Researcher: The target is a DUF4258 domain-containing protein from a Candidatus Woesearchaeota archaeon.

Target sequence: MKFSNIIIEDKIKEKILTKHRVEAEEIKRVLLSNPLVLRAKYERYMAIGKDEIYLTIIFESKKDITSIITAYHSSEAQIKLYKKKKF

Starting nanobody, numbered sequentially: QVQLQESGGGLVQPGGSLRLSCAASGLTDDIYVMGWFRQAPGKEREFVAMINIVFNSTDYADSVKGRFTISRDNGKNTVYLQMDSLKPEDTAVYYCAASSDVRLTDYSPSTIKSWGQGTQVTVSS

Modeller: Every structure and binding outcome here is a prediction from modelled complexes, not a measurement.

Researcher: The first step is F55H/R103K. The binder's F55, in CDR2, rests against target L38 and M46, while R103, in CDR3, lies along target R39 and hydrogen-bonds to its backbone. What is your verdict?

Modeller: Unfavourable; predicted binding falls sharply, and no reliable complex emerges. Histidine may be too polar for that greasy patch, but the effects of the two changes can't be separated.

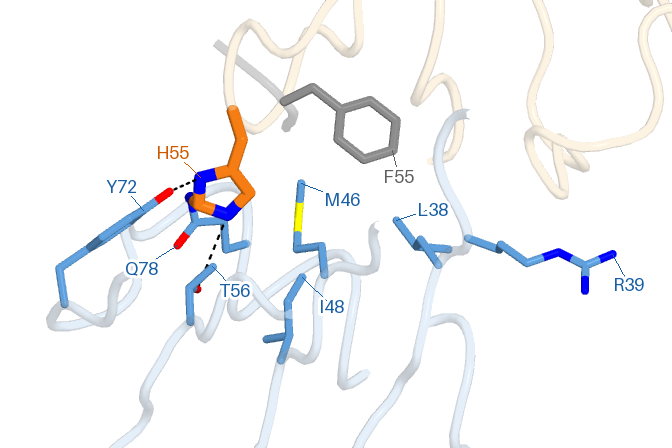
F55H near target L38, M46 and Y72, with the old side chain gray, the new one orange and target residues blue. Only one of the repeated predictions is pictured each time, with dashes for its possible hydrogen bonds; only those that persist from model to model count as bonds in the text.

Researcher: The binder's D29, in CDR1, forms a salt bridge with target K80, and I53, in CDR2, leans on target A77. Should D29F/I53S be avoided?

Modeller: Not necessarily; it's predicted to be neutral, so the template stays. F29 only grazes target K80 and K84, and S53 brushes S75 and A77. Neither original contact seems essential.

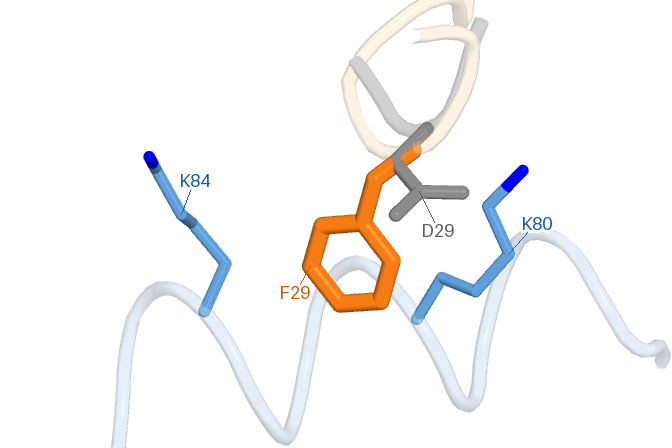
D29F beside target K80 and K84.

Researcher: Does R103W, replacing the arginine that bonds to target R39's backbone, hold the target more firmly than the template does?

Modeller: No, far less firmly in the prediction, with no dependable binding position. A rigid, bulky indole may not fit where a flexible chain does.

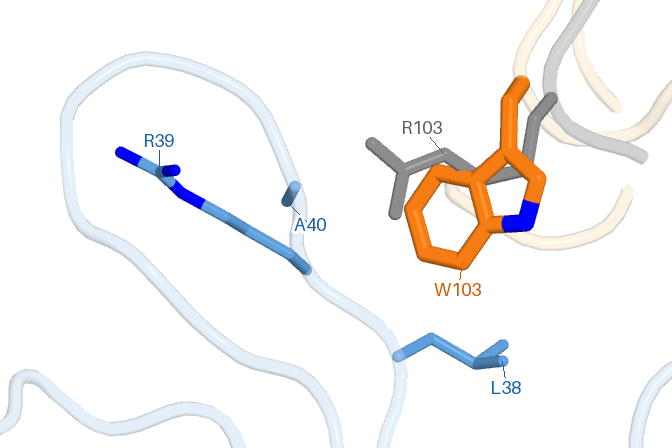
R103W beside target L38, R39 and A40.

Researcher: The binder's V54, in CDR2, touches target L81 and makes a backbone hydrogen bond to Q78. Suppose V54I were introduced?

Modeller: Predicted binding improves, and this becomes the template. I54 keeps the bond and nestles against target A77, Q78 and L81. Its extra carbon probably fills a little spare room against that helix.

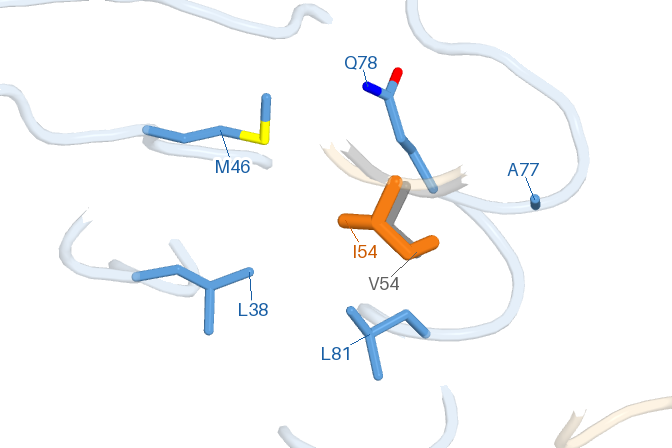
V54I among target A77, Q78 and L81.

Researcher: In this template, the binder's F55 covers target L38, A40 and M46. Is F55Y an improvement?

Modeller: No, it's predicted to be on par, so F55 stays. Y55 still meets target L38 and M46 and hydrogen-bonds to R39's backbone, but loses A40. The bond may only repay the cost of taking a hydroxyl out of water.

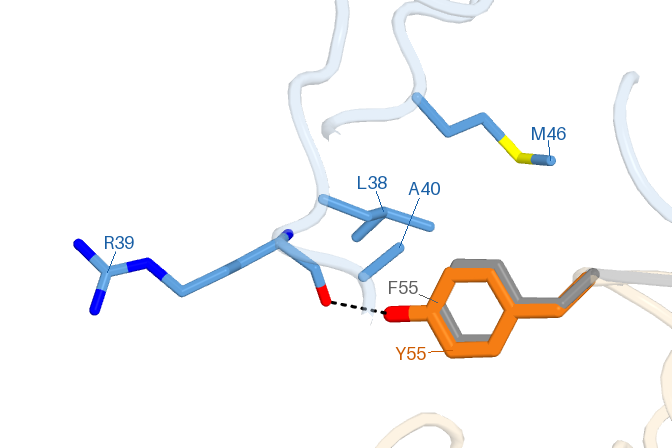
F55Y with target L38, R39, A40 and M46.

Researcher: What is your verdict on I54V/F55M? The binder's I54 lies against target A77, Q78 and L81, and F55 against L38, A40 and M46.

Modeller: Unfavourable; computed binding goes down. M55 keeps phenylalanine's partners, and the binder's V102 gains contact with target L81. V54 retains the backbone bond but no longer fits snugly against target Q78. Undoing the earlier gain at 54 is a plausible cause, though methionine's share is unknown.

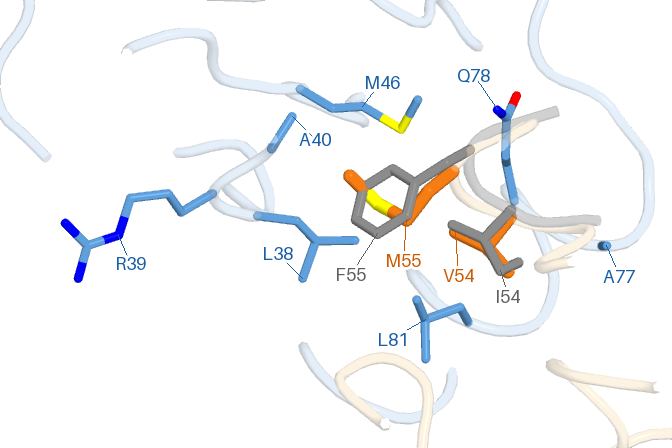
I54V/F55M with target L38, M46, Q78 and L81.

Researcher: Should F55S be avoided, at that same spot over target L38, A40 and M46?

Modeller: Yes, predicted binding drops steeply, and the model can't place the binder with confidence. Serine is probably too small and polar to cover this hydrophobic patch.

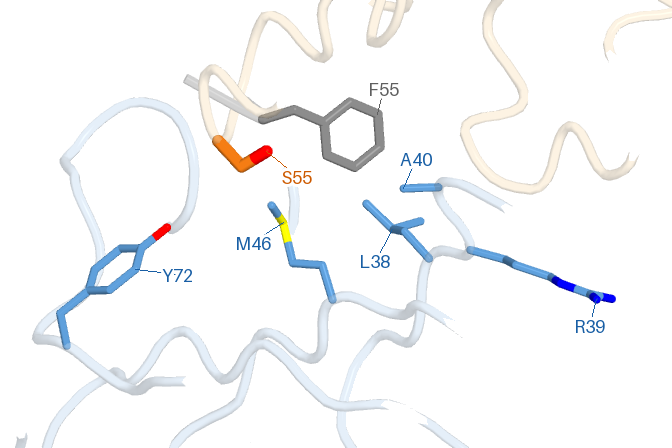
F55S near target L38, A40 and M46.

Researcher: Next is F55M/N56E. The binder's F55 sits on that patch, and its CDR2 neighbour N56 only skims target Y72 and Q78. Is the target held more firmly?

Modeller: Yes, more firmly by prediction, and both changes enter the template. M55 covers the same patch, E56 presses against target Y72 and hydrogen-bonds to it, and the binder's V102 now meets target L38. Glutamate's longer reach could suit the tyrosine hydroxyl, but neither change appears alone, so they share the credit.

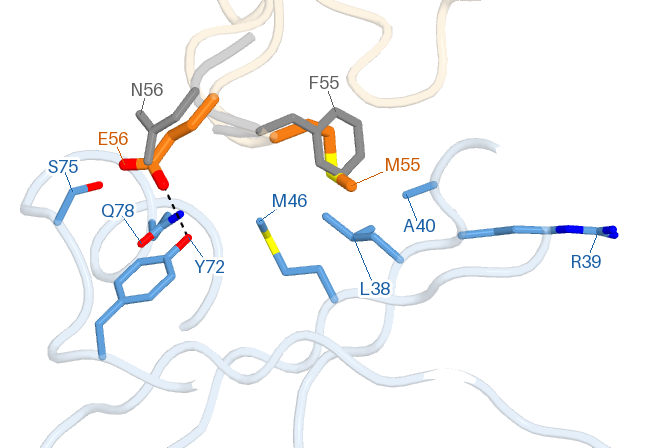
F55M/N56E with target L38, M46, Y72 and Q78.

Researcher: The binder's S108, in CDR3, has no lasting contact with the target. What would S108R do?

Modeller: Probably little; computed binding is about level, and the template stays. R108 finds no steady partner either, so the position appears to lie outside the interface.

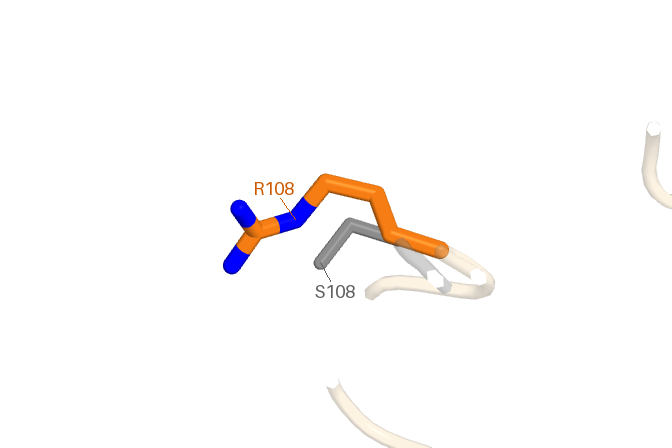
S108R, with no target residue close enough to be drawn.

Researcher: Is I54F an improvement, where the binder's isoleucine meets target A77, Q78 and L81?

Modeller: No, it's a large predicted setback, leaving no trustworthy arrangement of the complex. The space seems to accept one carbon more than valine, but not a whole ring.

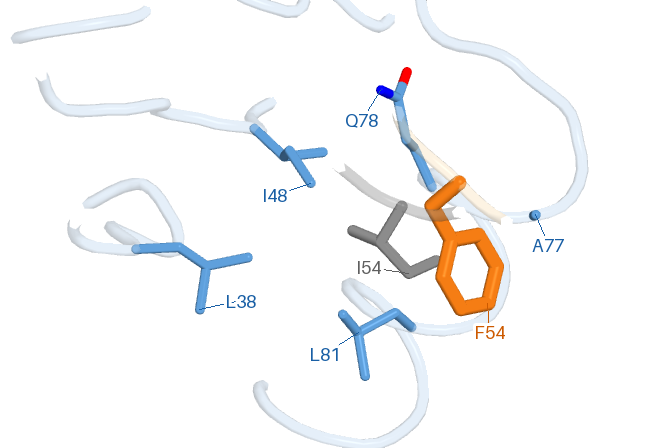
I54F laid onto the earlier design's pose, with target A77, Q78 and L81.

Researcher: The binder's Y32, in CDR1, rests on target L81. What is your verdict on Y32N?

Modeller: Unfavourable; modelled binding goes down. N32 hardly reaches target L81, suggesting that a short amide can't replace the ring's broad surface against the leucine.

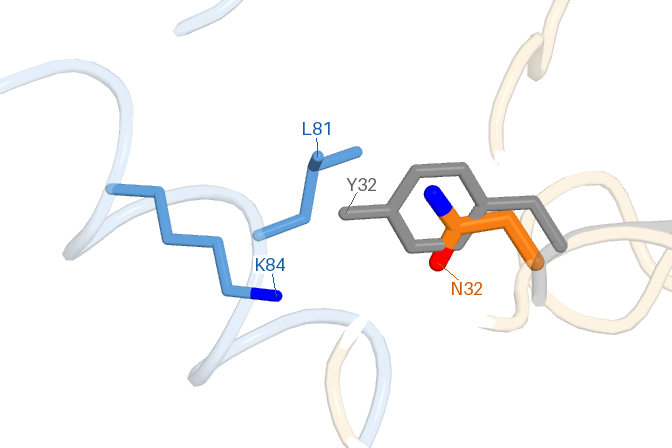
Y32N beside target L81 and K84.

Researcher: The binder's I53 now just brushes target A77. Should I53L be avoided?

Modeller: Yes, predicted binding drops. L53 has no steady target contact, but losing so faint a touch hardly explains the result, especially as serine was tolerated here alongside D29F.

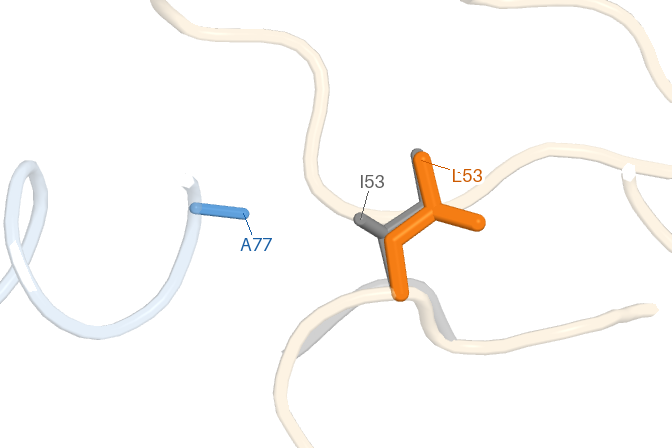
I53L near target A77.

Researcher: The binder's E56 lies against target Y72 and hydrogen-bonds to it. Does E56K give a firmer hold?

Modeller: No, a looser one is predicted. K56 loses the bond and only skirts target Y72 and Q78. Lysine can't accept a hydrogen bond as glutamate can, and its positive charge may be unwelcome on this lysine-rich face.

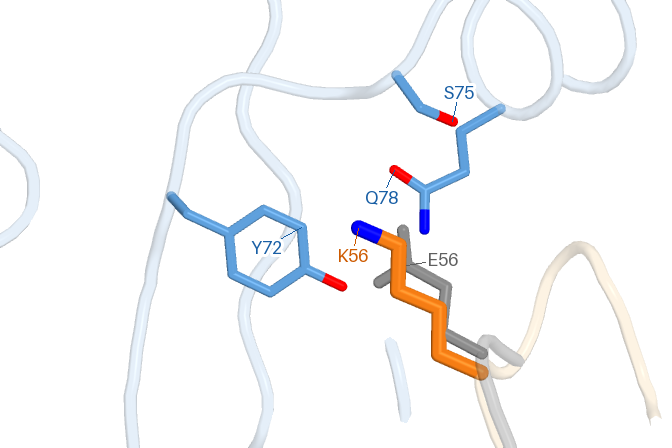
E56K with target Y72, S75 and Q78.

Researcher: Suppose Y32V replaced the binder's ring that rests on target L81?

Modeller: Binding is predicted to weaken greatly, and no convincing complex forms in the model. Since both valine and asparagine fall short, tyrosine's reach and shape probably matter more than hydrophobicity alone.

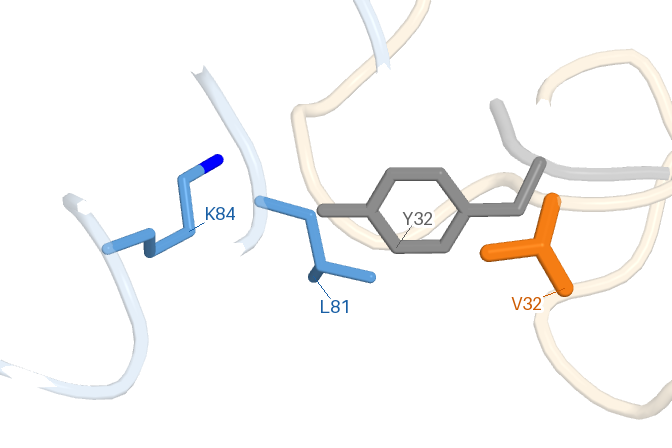
Y32V laid onto the earlier design's pose, with target L81 and K84.

Researcher: The binder's T58, in CDR2, grazes target K41, and V102, in CDR3, sits against target L38. Is T58Q/V102S an improvement?

Modeller: No, it's predicted to be worse. Q58 has no stable contact and S102 only brushes target L38 and L81, although the binder's E56 gains a hydrogen bond to target Q78. Losing valine's nonpolar contact could be responsible, but neither change is isolated.

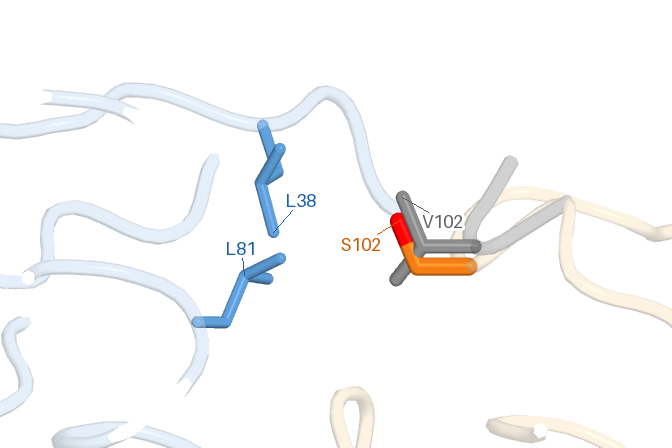
V102S near target L38 and L81.

Researcher: What is your verdict on Y32V/D59Q? The binder's Y32 contacts target L81, and D59, in CDR2, forms a salt bridge with target K41.

Modeller: Strongly unfavourable in the prediction. V32 makes no steady contact, Q59 is left with a faint touch on target K41, and the binder's V102 loses target L38. Y32V alone is already very damaging, so this says little about the salt bridge's worth.

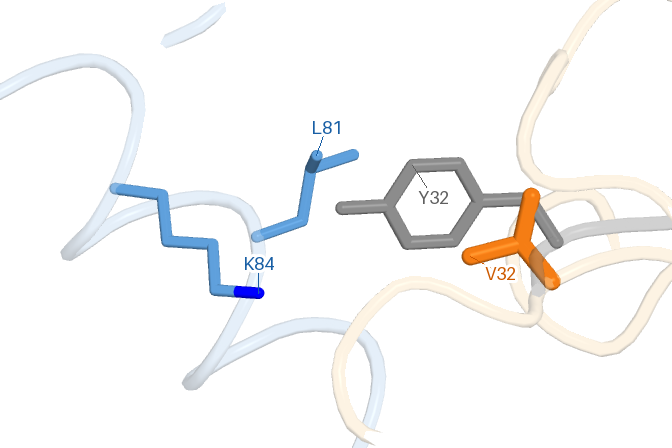
Y32V near target L81 and K84.

Researcher: In the current template, the binder's R103 no longer has a steady target contact. Should R103E be avoided?

Modeller: No, it boosts predicted binding and becomes the template. E103 lies against target L38 and R39 and hydrogen-bonds to R39's backbone, while the binder's E56 adds a bond to target Q78. A slim acidic chain probably suits this positively charged neighbourhood better than arginine does, though no salt bridge appears.

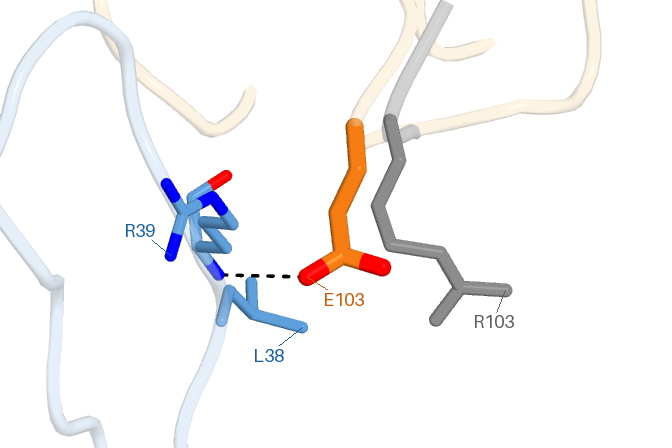
R103E beside target L38 and R39.

Researcher: Does I53V bind the target more firmly, given that the binder's I53 only skims target A77?

Modeller: No, about as firmly by prediction, so I53 stays. V53 has no lasting contact, which suggests that the touch contributes little and leaves leucine's penalty unexplained.

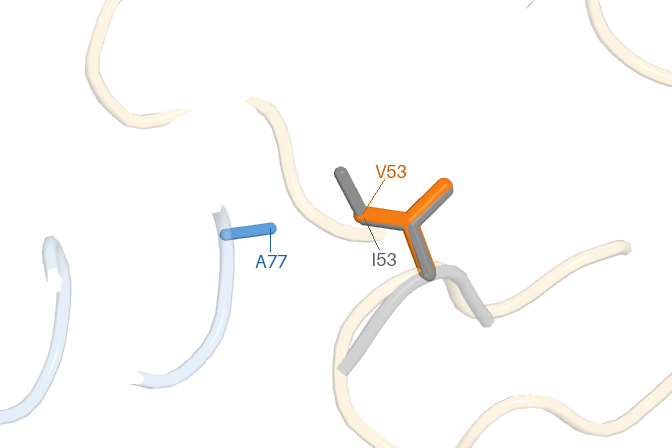
I53V near target A77.

Researcher: Suppose E103Y/T105F were introduced into CDR3? The binder's E103 lies along target L38 and R39, bonded to R39's backbone, and T105 rests on target K41.

Modeller: Predicted binding weakens sharply, and the binder shifts position. Y103 merely grazes target A40 and K41, while F105 spreads over A40, K41, Y42 and R44. The binder's D30 pairs with target K85, its E56 meets A77 and its D101 meets A40. However, the binder's D29 and D30 lose their salt bridges to target K80 and K84, and its I54 leaves A77. The added rings may push the binder out of place, though neither can be blamed alone.

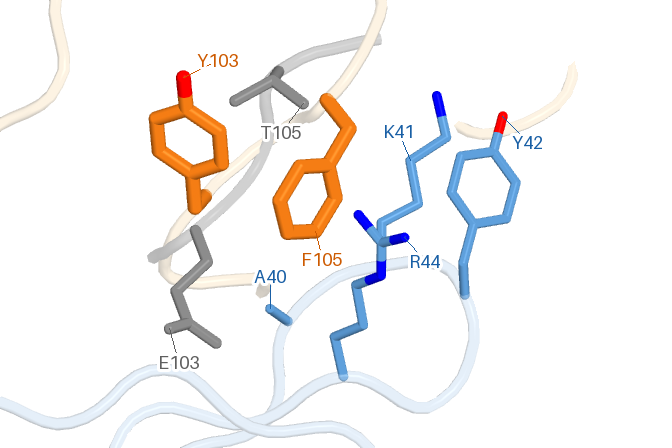
T105F/E103Y with target A40, K41, Y42 and R44, the old binder laid onto the new pose.

Researcher: Which design is best overall?

Modeller: The one carrying V54I/F55M/N56E/R103E. It is predicted to bind far better than the start, and its interface is modelled with confidence.

Final sequence: QVQLQESGGGLVQPGGSLRLSCAASGLTDDIYVMGWFRQAPGKEREFVAMINIIMESTDYADSVKGRFTISRDNGKNTVYLQMDSLKPEDTAVYYCAASSDVELTDYSPSTIKSWGQGTQVTVSS

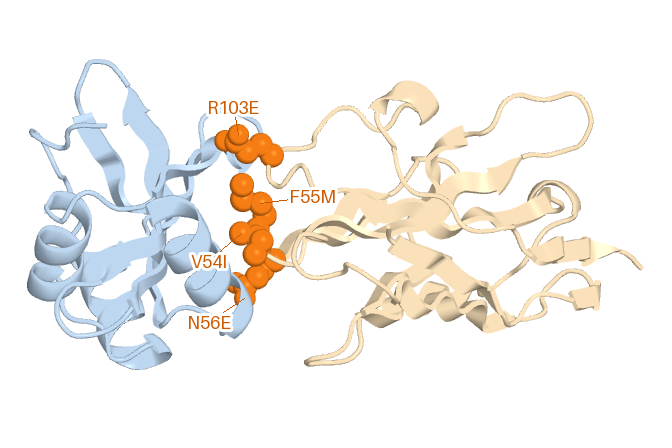
The final complex, with the target pale blue, the binder pale orange and side chains that differ from the start as orange spheres.

Researcher: What does this target want from a binder?

Modeller: The predictions favor a closely fitted hydrophobic centre. On the target's helix, that means the binder's Y32 against L81, and isoleucine at 54 against A77, Q78 and L81, with a backbone bond to Q78. Over the target's strand residues L38, A40 and M46, binder position 55 needs a sizeable, largely nonpolar side chain: methionine in the best design, with phenylalanine and tyrosine also workable. The binder's V102 adds cover on target L38.

Around that centre, they favor acidic side chains. The binder's E56 hydrogen-bonds to target Y72 and Q78, and its E103 to the backbone of target R39. The binder's D29, D30 and D59 pair with target K80, K84 and K41 respectively, though their individual value is unproven and D29 seems replaceable.

In the binder, the predictions argue against shrinking Y32, serine at 55, lysine at 56, leucine at 53, and bulky rings at 54 or 103.